User: On this binder's last helix, one tyrosine hydrogen-bonds both the side chain and the backbone of a single target threonine, while its ring lies against an arginine and an alanine. The target is the RppH_4 protein from Pseudomonadota, and the binder is an 81-residue minibinder. What would changes there, or elsewhere, do? Here are the two chains.

Target, RppH_4: MRERKAARLMVISPAKQVLLFRFVHKDGALAGRNYWATPGGGVEAGETYHSAAIRELREETGITVSGVGESVAERSFPLMLPSGETVLAIERYFVVRAPSEALSRAEWTAEETQVMADHRWWSAAELRTTTDTVWPQGLVEMLEDAGAF

Starting binder: SDEELKEEVIEVFRNATSPEELLGGLLELMEKIEEENDLDAAIFMYEQFVEFVSDIDDEDEDLFFEFIYSYKDLIRKLTRR

Here is the predicted structure of the unmutated complex.
Amino acid sequence: MRERKAARLMVISPAKQVLLFRFVHKDGALAGRNYWATPGGGVEAGETYHSAAIRELREETGITVSGVGESVAERSFPLMLPSGETVLAIERYFVVRAPSEALSRAEWTAEETQVMADHRWWSAAELRTTTDTVWPQGLVEMLEDAGAF
Amino acid sequence: SDEELKEEVIEVFRNATSPEELLGGLLELMEKIEEENDLDAAIFMYEQFVEFVSDIDDEDEDLFFEFIYSYKDLIRKLTRR
């Protein structure tokens, strides 16, 4: 079974807030709905989950680290393609402690800003009470289990 | 071609009978768009998806996030060259 591997980053500020990006809907019916998700992306050819996590963190936030610890969570699900092929999507989550809330978008392309426009640092209390859509489901529990919240 | 890829995008939305089938079709098409290095087709696909998701229920959050993460990866690959 072919694997689609991704590394996700749970980036924690000194104030114990987690970084989420808001996915942009410029116009249309979704303009009043907010969708927030962790940074991260696919593992590329020749990468490990760890090296992908480091690369994606830098690309999306400007934060540079020399390494990440072991993943604290994994999720997987099968995807059936029209060809009849089944692909296993695998996500691994890494906790990263940021030195501050400062971010850099220097490596963002113009096309990426059409998809991810905003970021926000979220407390556990805010995550428990929000009516916005937050991904992954169970984010607060994952962070508490990892000792990051 | 760009026009053929855009027609394939339309066909995926027209033919899909479930959120899972739609996601699978779009993901497979992203692979073809990447192979042909066709940024315009990628953007067209994103625009169609945004119109489609205005009608989806909360139960389809998996579809939205899997598409969005995959599209973000695709766009980065297409614009690094």
């Amino acid at each position: 079974m072919r694997e689609r591997k991704a590394a996700r980053l749970m980036v924690i500020s000194p104030a114990k807030q987690v970084l989420l990006f808001r996915f942009v809907h410029k116009d249309g019916a979704l303009a009043g709905r907010n969708y927030w998700a962790t940074p991260g992306g696919g593992v590329e050819a020749g990468e490990t989950y760890h090296s992908a996590a480091i690369r994606e963190l830098r690309e999306e936030t400007g934060i540079t680290v020399s390494g990440v610890g072991e993943s604290v969570a994994e999720r997987s699900f099968p995807l059936m393609l029209p060809s009849g092929e089944t692909v296993l999507a695998i996500e691994r989550y890494f906790v990263v402690r940021a030195p501050s809330e400062a971010l850099s978008r220097a490596e963002w392309t113009a096309e990426e800003t059409q998809v991810m426009a905003d970021h926000r640092w979220w407390s556990a209390a805010e995550l428990r009470t929000t009516t916005d859509t937050v991904w992954p489901q169970g984010l607060v529990e994952m962070l508490e289990d990892a000792g990051a919240f | 071609s760009d026009e053929e890829l855009k027609e394939e995008v339309i066909e995926v939305f027209r033919n899909a009978t479930s959120p899972e089938e739609l996601l699978g079709g779009l993901l497979e098409l992203m692979e073809k768009i990447e192979e042909e290095n066709d940024l315009d087709a990628a953007i067209f696909m994103y625009e169609q998806f945004v119109e489609f998701v205005s009608d989806i229920d909360d139960e389809d959050e998996d579809l939205f996030f899997e598409f969005i993460y995959s599209y973000k990866d695709l766009i980065r690959k297409l614009t690094r060259r």

Model: That tyrosine is binder Y69, and its threonine is target T38. The target carries the glutamate-rich Nudix motif, and several of those glutamates face the same binder helix, helix 4. Everything here, structures and binding effects alike, comes from computation; no laboratory measurement is involved. Each variant is compared with the parent, meaning the best design so far, and replaces it only if predicted to be better.

User: Start with L27F/E61R. L27 is on helix 2 and E61 on helix 4. How does the pair fare?

Model: The predicted effect is negative. In the parent, L27 lies against target R4 and L79, and F27 keeps both and adds L81. E61 touches target T133, and R61 reaches W135 as well. The contacts grow, so they don't explain the result, and the pair can't be separated. The parent stays.

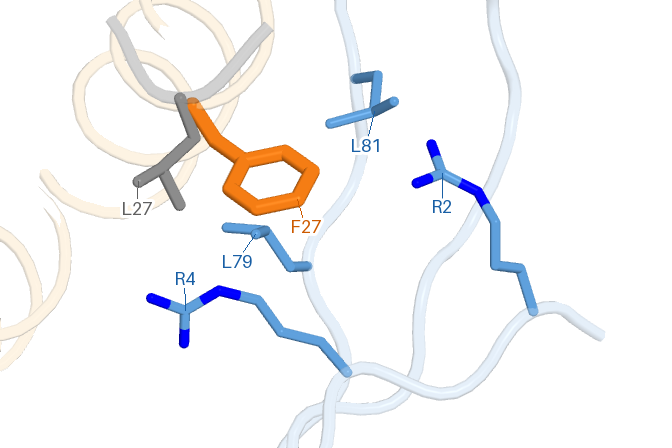
Binder L27F near target R2, R4, L79 and L81, with the old side chain gray, the new one orange and the target blue. Each close-up shows one of several predicted models, with close polar atoms joined by dashes; the discussion ignores those that don't recur across predictions.

User: Now G24L/Y69S, which adds a side chain on helix 2 and trims the tyrosine on helix 4.

Model: This variant is predicted to bind more weakly. L24 gains contact with target L79, L81 and V87, where G24 offered little. S69 keeps only a hydrogen bond to target R8, losing the contact with A37 and both hydrogen bonds to T38. Serine is probably too small to replace the tyrosine, though this pair alone doesn't prove that Y69S is the cause.

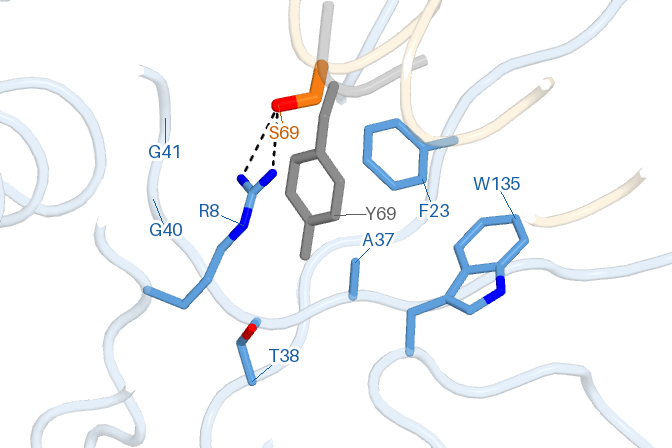
Binder Y69S near target R8, F23, A37, T38, G40, G41 and W135.

User: What about L23A/V50K/K72D, spread over helices 2, 3 and 4?

Model: Binding is predicted to diminish by a large margin. The model gives no reliable placement for this variant, so only the parent's contacts can be read. There, L23 touches target L79, V50 sits loosely near H25 and L30, and K72 forms a salt bridge with E60 and a hydrogen bond to the backbone of G40. An aspartate at 72 would likely face E60 with the same charge. The share of each substitution is unknown.

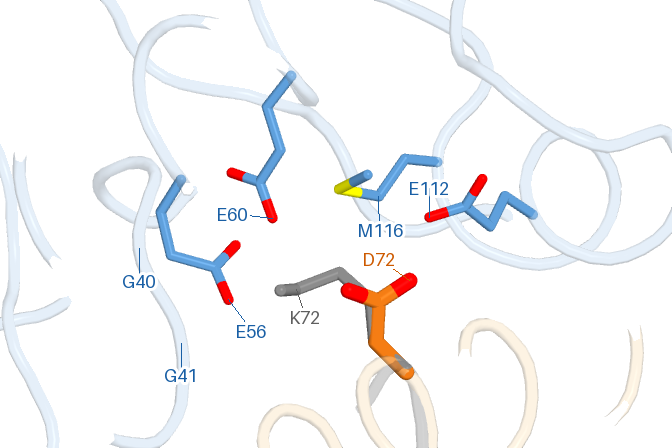
Binder K72D, laid onto the earlier design's pose, near target G40, G41, E56, E60, E112 and M116.

User: And V50T/F65S? F65 is on helix 4.

Model: It is predicted to bind far more weakly. F65 sits in the parent among target Y35, W36, A37, T133 and W135, a largely aromatic and nonpolar patch. Serine is small and polar, so it probably can't cover that surface. V50 has only light contact, but its part in the loss isn't isolated, and the variant's own pose is unreliable.

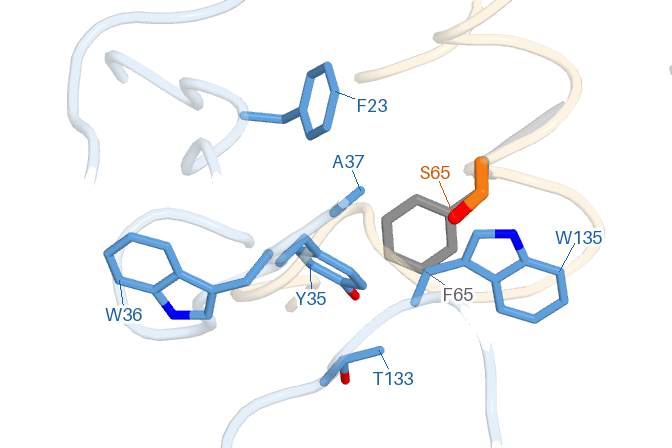
Binder F65S, laid onto the earlier design's pose, near target F23, Y35, W36, A37, T133 and W135.

User: Would a larger nonpolar residue do at 65? Take S54F/F65M, with S54 in the loop before helix 4.

Model: The predicted effect is negative. M65 still touches target Y35 and W135 and picks up F23, but loses W36, A37 and T133. F54 gains A29. Methionine is nonpolar but lacks an aromatic ring, which may suit this patch less well. The new phenylalanine in the loop could also contribute.

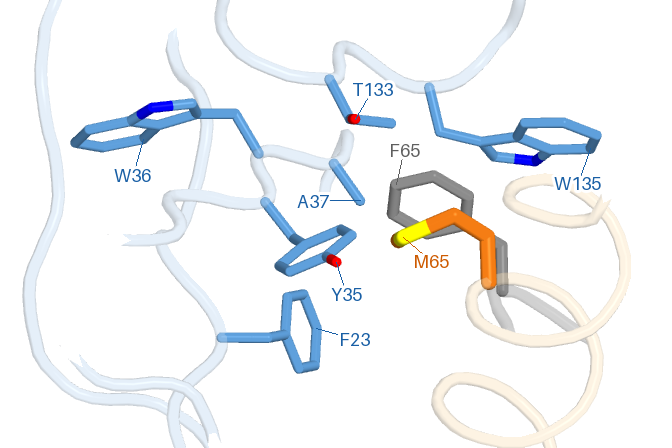
Binder F65M near target F23, Y35, W36, A37, T133 and W135.

User: Then keep the ring: L27E/F65Y/Y69P.

Model: This triple is predicted to diminish binding strongly, and no dependable pose comes with it. In the parent, L27 rests against target R4 and L79, F65 fills the aromatic patch, and Y69 holds T38. Proline has no hydroxyl to hydrogen-bond T38 and tends to disrupt helices, so Y69P is a plausible contributor. Whether F65Y would be tolerated alone remains open.

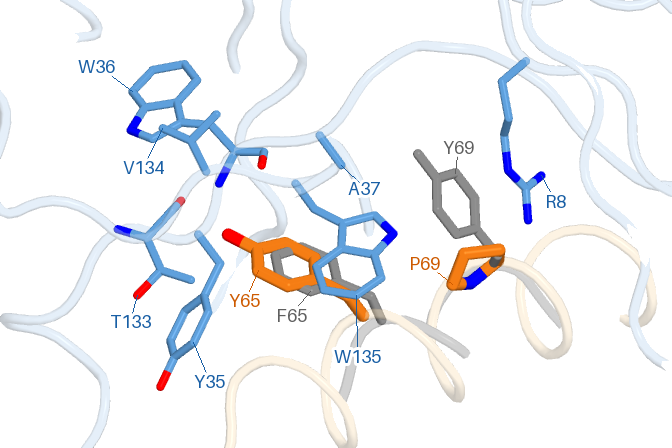
Binder F65Y and Y69P, laid onto the earlier design's pose, near target R8, Y35, W36, A37, T133, V134 and W135.

User: How about E61M/Y69S, both on helix 4?

Model: The variant is predicted to bind more weakly than the parent. M61 trades target T133 for Y35 and W135. S69 again keeps a hydrogen bond to R8 and gives up A37 and T38. Nearby, F64 loses Y35 and F65 loses W36. The missing tyrosine contacts are a likely reason, but E61M isn't tested separately here.

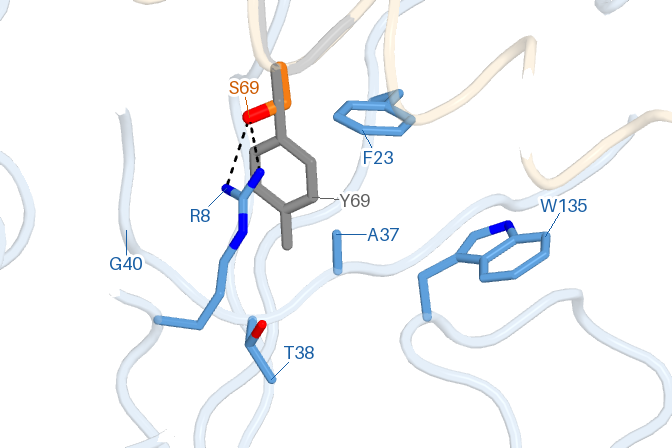
Binder Y69S near target R8, F23, A37, T38, G40 and W135.

User: Y69S also comes with R76K, a swap of one positive residue for another further along helix 4. What then?

Model: Binding is again predicted to diminish. R76 forms salt bridges with target E59 and E112 in the parent. K76 bridges E56, E59 and E60, but only touches E112. S69 once more loses T38. Because the lysine keeps much of the charge pairing, the lost tyrosine is the likelier cause, though not a proven one.

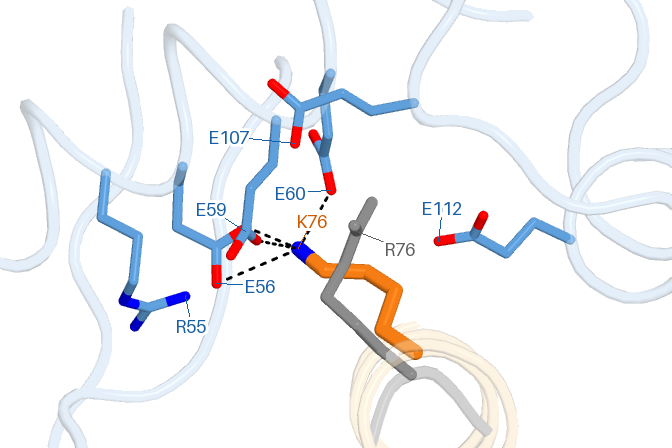
Binder R76K near target R55, E56, E59, E60, E107 and E112.

User: Next is S54A/F64S/D73E, one loop residue and two on helix 4.

Model: The predicted effect is negative, and large. F64 touches target F23 and Y35 in the parent, and small, polar serine would probably cover them poorly. D73 hydrogen-bonds the backbone of G42 and sits near like-charged E56. Glutamate keeps the charge but is longer, which may not suit that spot. S54 has only light contact with L30. No trustworthy pose shows which change matters most.

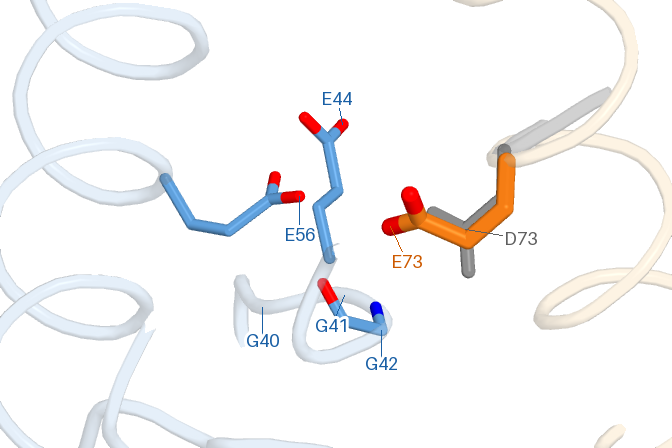
Binder D73E, laid onto the earlier design's pose, near target G40, G41, G42, E44 and E56.

User: If the charge of D73 is close to E56, does V50L/D73L help by removing it?

Model: No, this variant is predicted to bind far more weakly. Leucine does remove the like charge, but its side chain can't hydrogen-bond the backbone of target G42 as D73 does. That loss is a reasonable explanation, yet V50L changes at the same time, and the model offers no reliable pose.

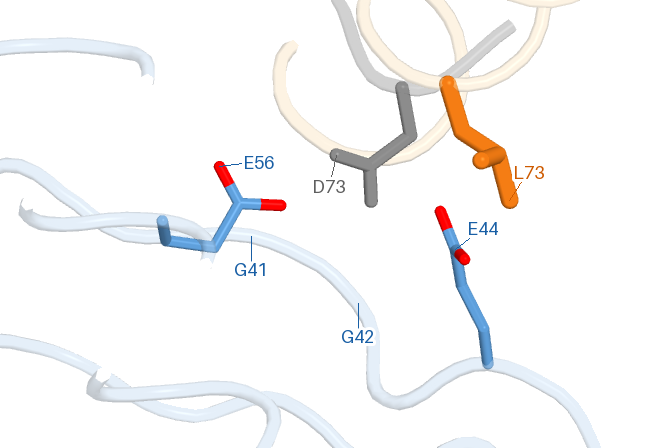
Binder D73L near target G41, G42, E44 and E56.

User: Consider E20D/E31Q, both on helix 2.

Model: Predicted binding is essentially unchanged, so the parent stays. E31 forms a salt bridge with target R2; neutral Q31 makes only slight contact with it. D20 comes lightly near M80, where E20 had no steady contact. Elsewhere E28 loses its hydrogen bond to S83, while T79 gains one to T109. Small gains may offset the lost charge pair.

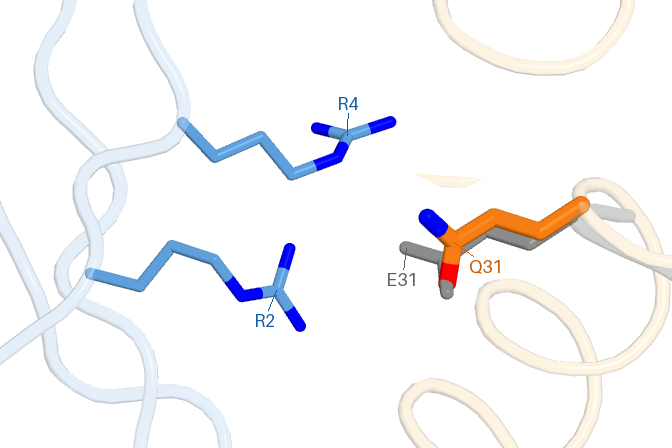
Binder E31Q near target R2 and R4.

User: And L27I/D55E, a reshaped side chain on helix 2 and a longer acid in the loop?

Model: The pair is predicted to boost binding. I27 keeps L27's contacts with target R4 and L79, and residue 55 has no steady target contact before or after. K77 newly touches E44, but the contacts give no clear reason for the gain. Both substitutions carry forward, and this variant is the new parent.

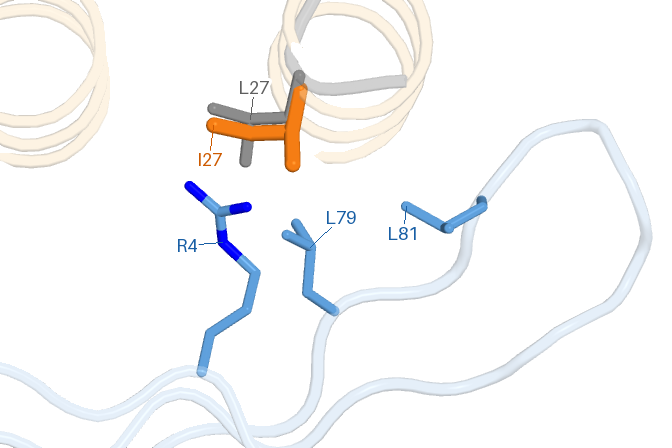
Binder L27I near target R4, L79 and L81.

User: On that parent, try G24L/I68L, with residue 68 on helix 4.

Model: It is predicted to bind more tightly. L24 now rests against target L79 and M80, and L68 keeps I68's contact with F23. E28 also touches S83, and E66 gains a salt bridge with R4, while L23 and I27 lose their contacts with L79. Leucine probably gives the nonpolar strand a side chain that glycine lacks, though the two changes aren't separated. Both are kept in the new parent.

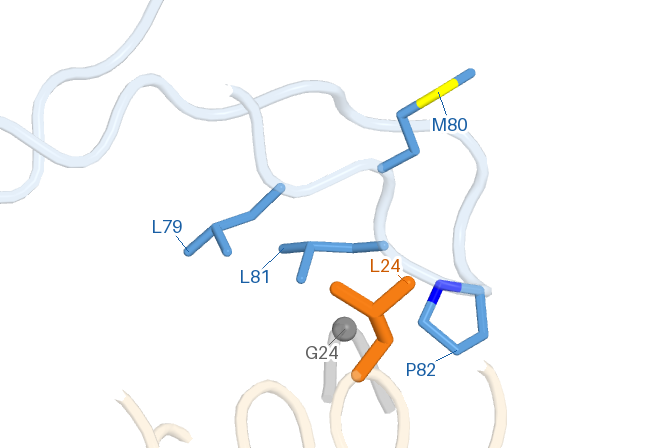
Binder G24L near target L79, M80, L81 and P82.

User: What becomes of I75A/T79N, near the end of helix 4?

Model: No real change is predicted, and the parent stands. A75 still touches target E111 but not E112. N79 keeps contact with T109 and hydrogen-bonds E111 in place of T109. One polar contact replacing another may help explain the even result.

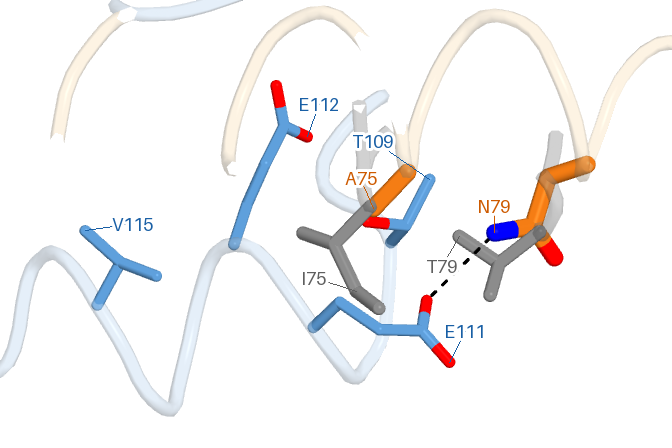
Binder T79N and I75A near target T109, E111, E112 and V115.

User: How does E28D/D73N/R80W do?

Model: It is predicted to diminish binding by a wide margin. In the parent, E28 touches target L81, P82 and S83 and hydrogen-bonds S83 through both its side chain and backbone. D73 hydrogen-bonds the backbone of G42, and R80 sits loosely near E59 and T109. Aspartate is shorter than glutamate and may not reach S83 as well. With three changes and no reliable pose, the cause stays open.

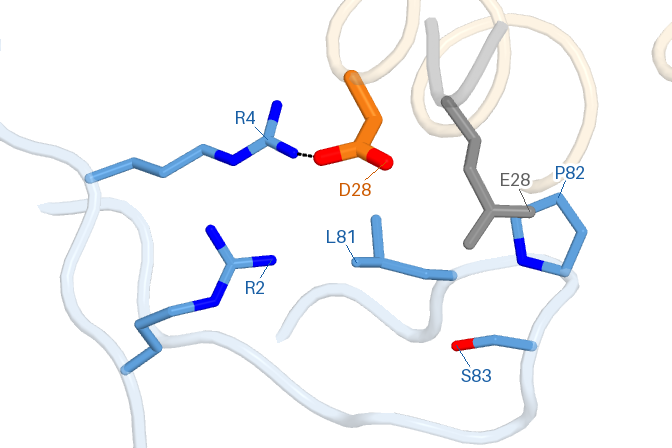
Binder E28D near target R2, R4, L81, P82 and S83.

User: Now I56V/D58E/E61M, running from the loop into helix 4.

Model: The predicted effect is positive. E61 touches target W135 and hydrogen-bonds Q137; M61 gives up that bond and lies against T133 and W135. Nonpolar methionine plausibly suits the tryptophan. V56 and E58 make only light contact, with L30 and Q137. Elsewhere D62 gains a salt bridge with R75, and V50 a backbone hydrogen bond with A29. All three substitutions carry forward together in the new parent.

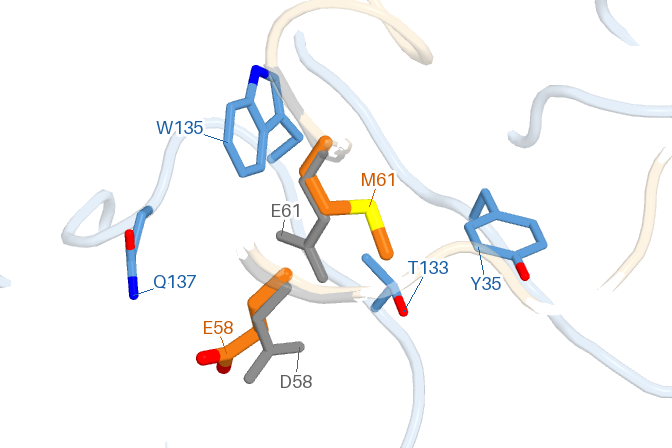
Binder E61M and D58E near target Y35, T133, W135 and Q137.

User: Against that parent, what does D73H/R76F do?

Model: The variant is predicted to bind more weakly. R76 has salt bridges with target E56, E59, E60 and E112. F76 still touches three of those glutamates, and W108 too, but can't pair with their charge. H73 touches G42 and E44 without D73's hydrogen bond to the G42 backbone. Losing positive charge beside so many acids is a likely factor, alongside the change at 73.

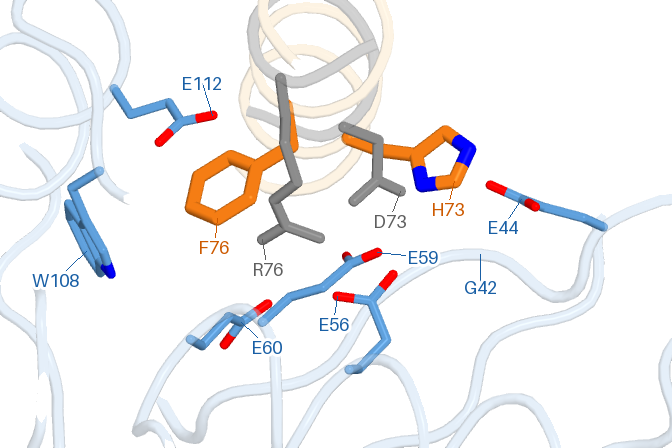
Binder R76F and D73H near target G42, E44, E56, E59, E60, W108 and E112.

User: And S70Y/T79N?

Model: Binding is predicted to fall sharply. S70 hydrogen-bonds target R4; Y70 only lies against it. N79 again swaps its hydrogen bond from T109 to E111. L24 loses M80, M61 loses T133, and V50 loses its backbone bond with A29. T79N was part of an even result earlier, so the bulkier Y70 is the likelier problem, though the partners differ.

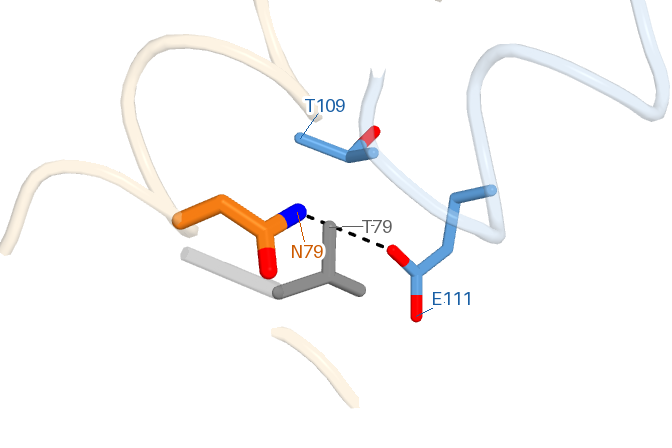
Binder T79N near target T109 and E111.

User: One more aromatic at 69: E28Q/F49L/Y69W.

Model: This is predicted to bind far more weakly than the parent. Y69 touches target R8, F23 and A37 and hydrogen-bonds T38 twice. Tryptophan is aromatic but larger, and has no hydroxyl, so it may not replace that pairing. E28Q also removes a charge beside S83, and F49 has light contact with L30. The pose is unreliable, and the three effects can't be divided.

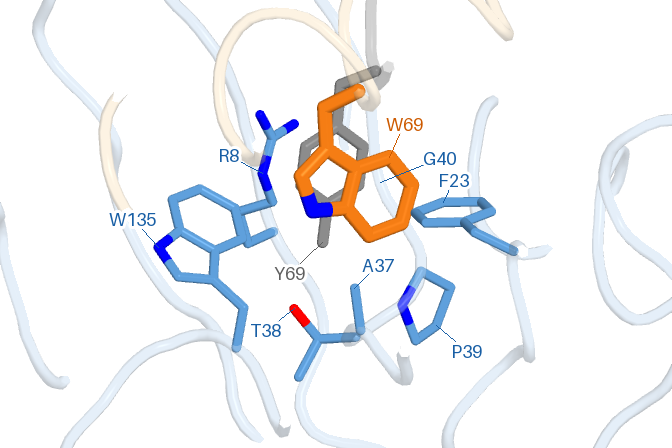
Binder Y69W near target R8, F23, A37, T38, P39, G40 and W135.

User: So which design finishes best, and what does this target want from a binder?

Model: The I56V/D58E/E61M variant does. It also carries L27I, D55E, G24L and I68L, and is predicted to bind far more tightly than the starting design.

Final binder: SDEELKEEVIEVFRNATSPEELLLGLIELMEKIEEENDLDAAIFMYEQFVEFVSEVDEEDMDLFFEFLYSYKDLIRKLTRR

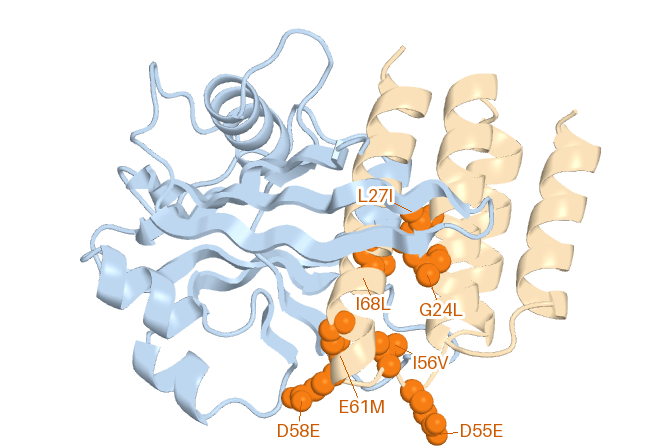
The whole final complex, with the target pale blue, the binder pale orange and the side chains that differ from the start as orange spheres.

Model: Helix 4 carries most of the modelled interface. The predictions favor keeping Y69, whose ring and hydroxyl serve target R8, A37 and T38; serine, proline and tryptophan all appear only in losing variants. They also favor phenylalanine at 65, against Y35, A37, T133 and W135, and a nonpolar residue at 61 beside W135. Keep F64 too, since its one replacement, serine, came in a heavy loss.

Near the target's glutamates, favor positive charge at 72 and 76, and avoid an acid at 72. D73 is the exception: despite nearby E56, each of its four replacements sits in a losing variant, perhaps because it hydrogen-bonds G42. At 70, a small polar residue looks safer than a bulky one beside R4.

On helix 2, the predictions favor leucine at 24 and isoleucine at 27 along the L79 strand, and glutamate at 28 near S83. Positions 31, 75 and 79 seem more forgiving. Nearly all of this rests on substitutions made together, so these are leanings to test one at a time, not settled rules.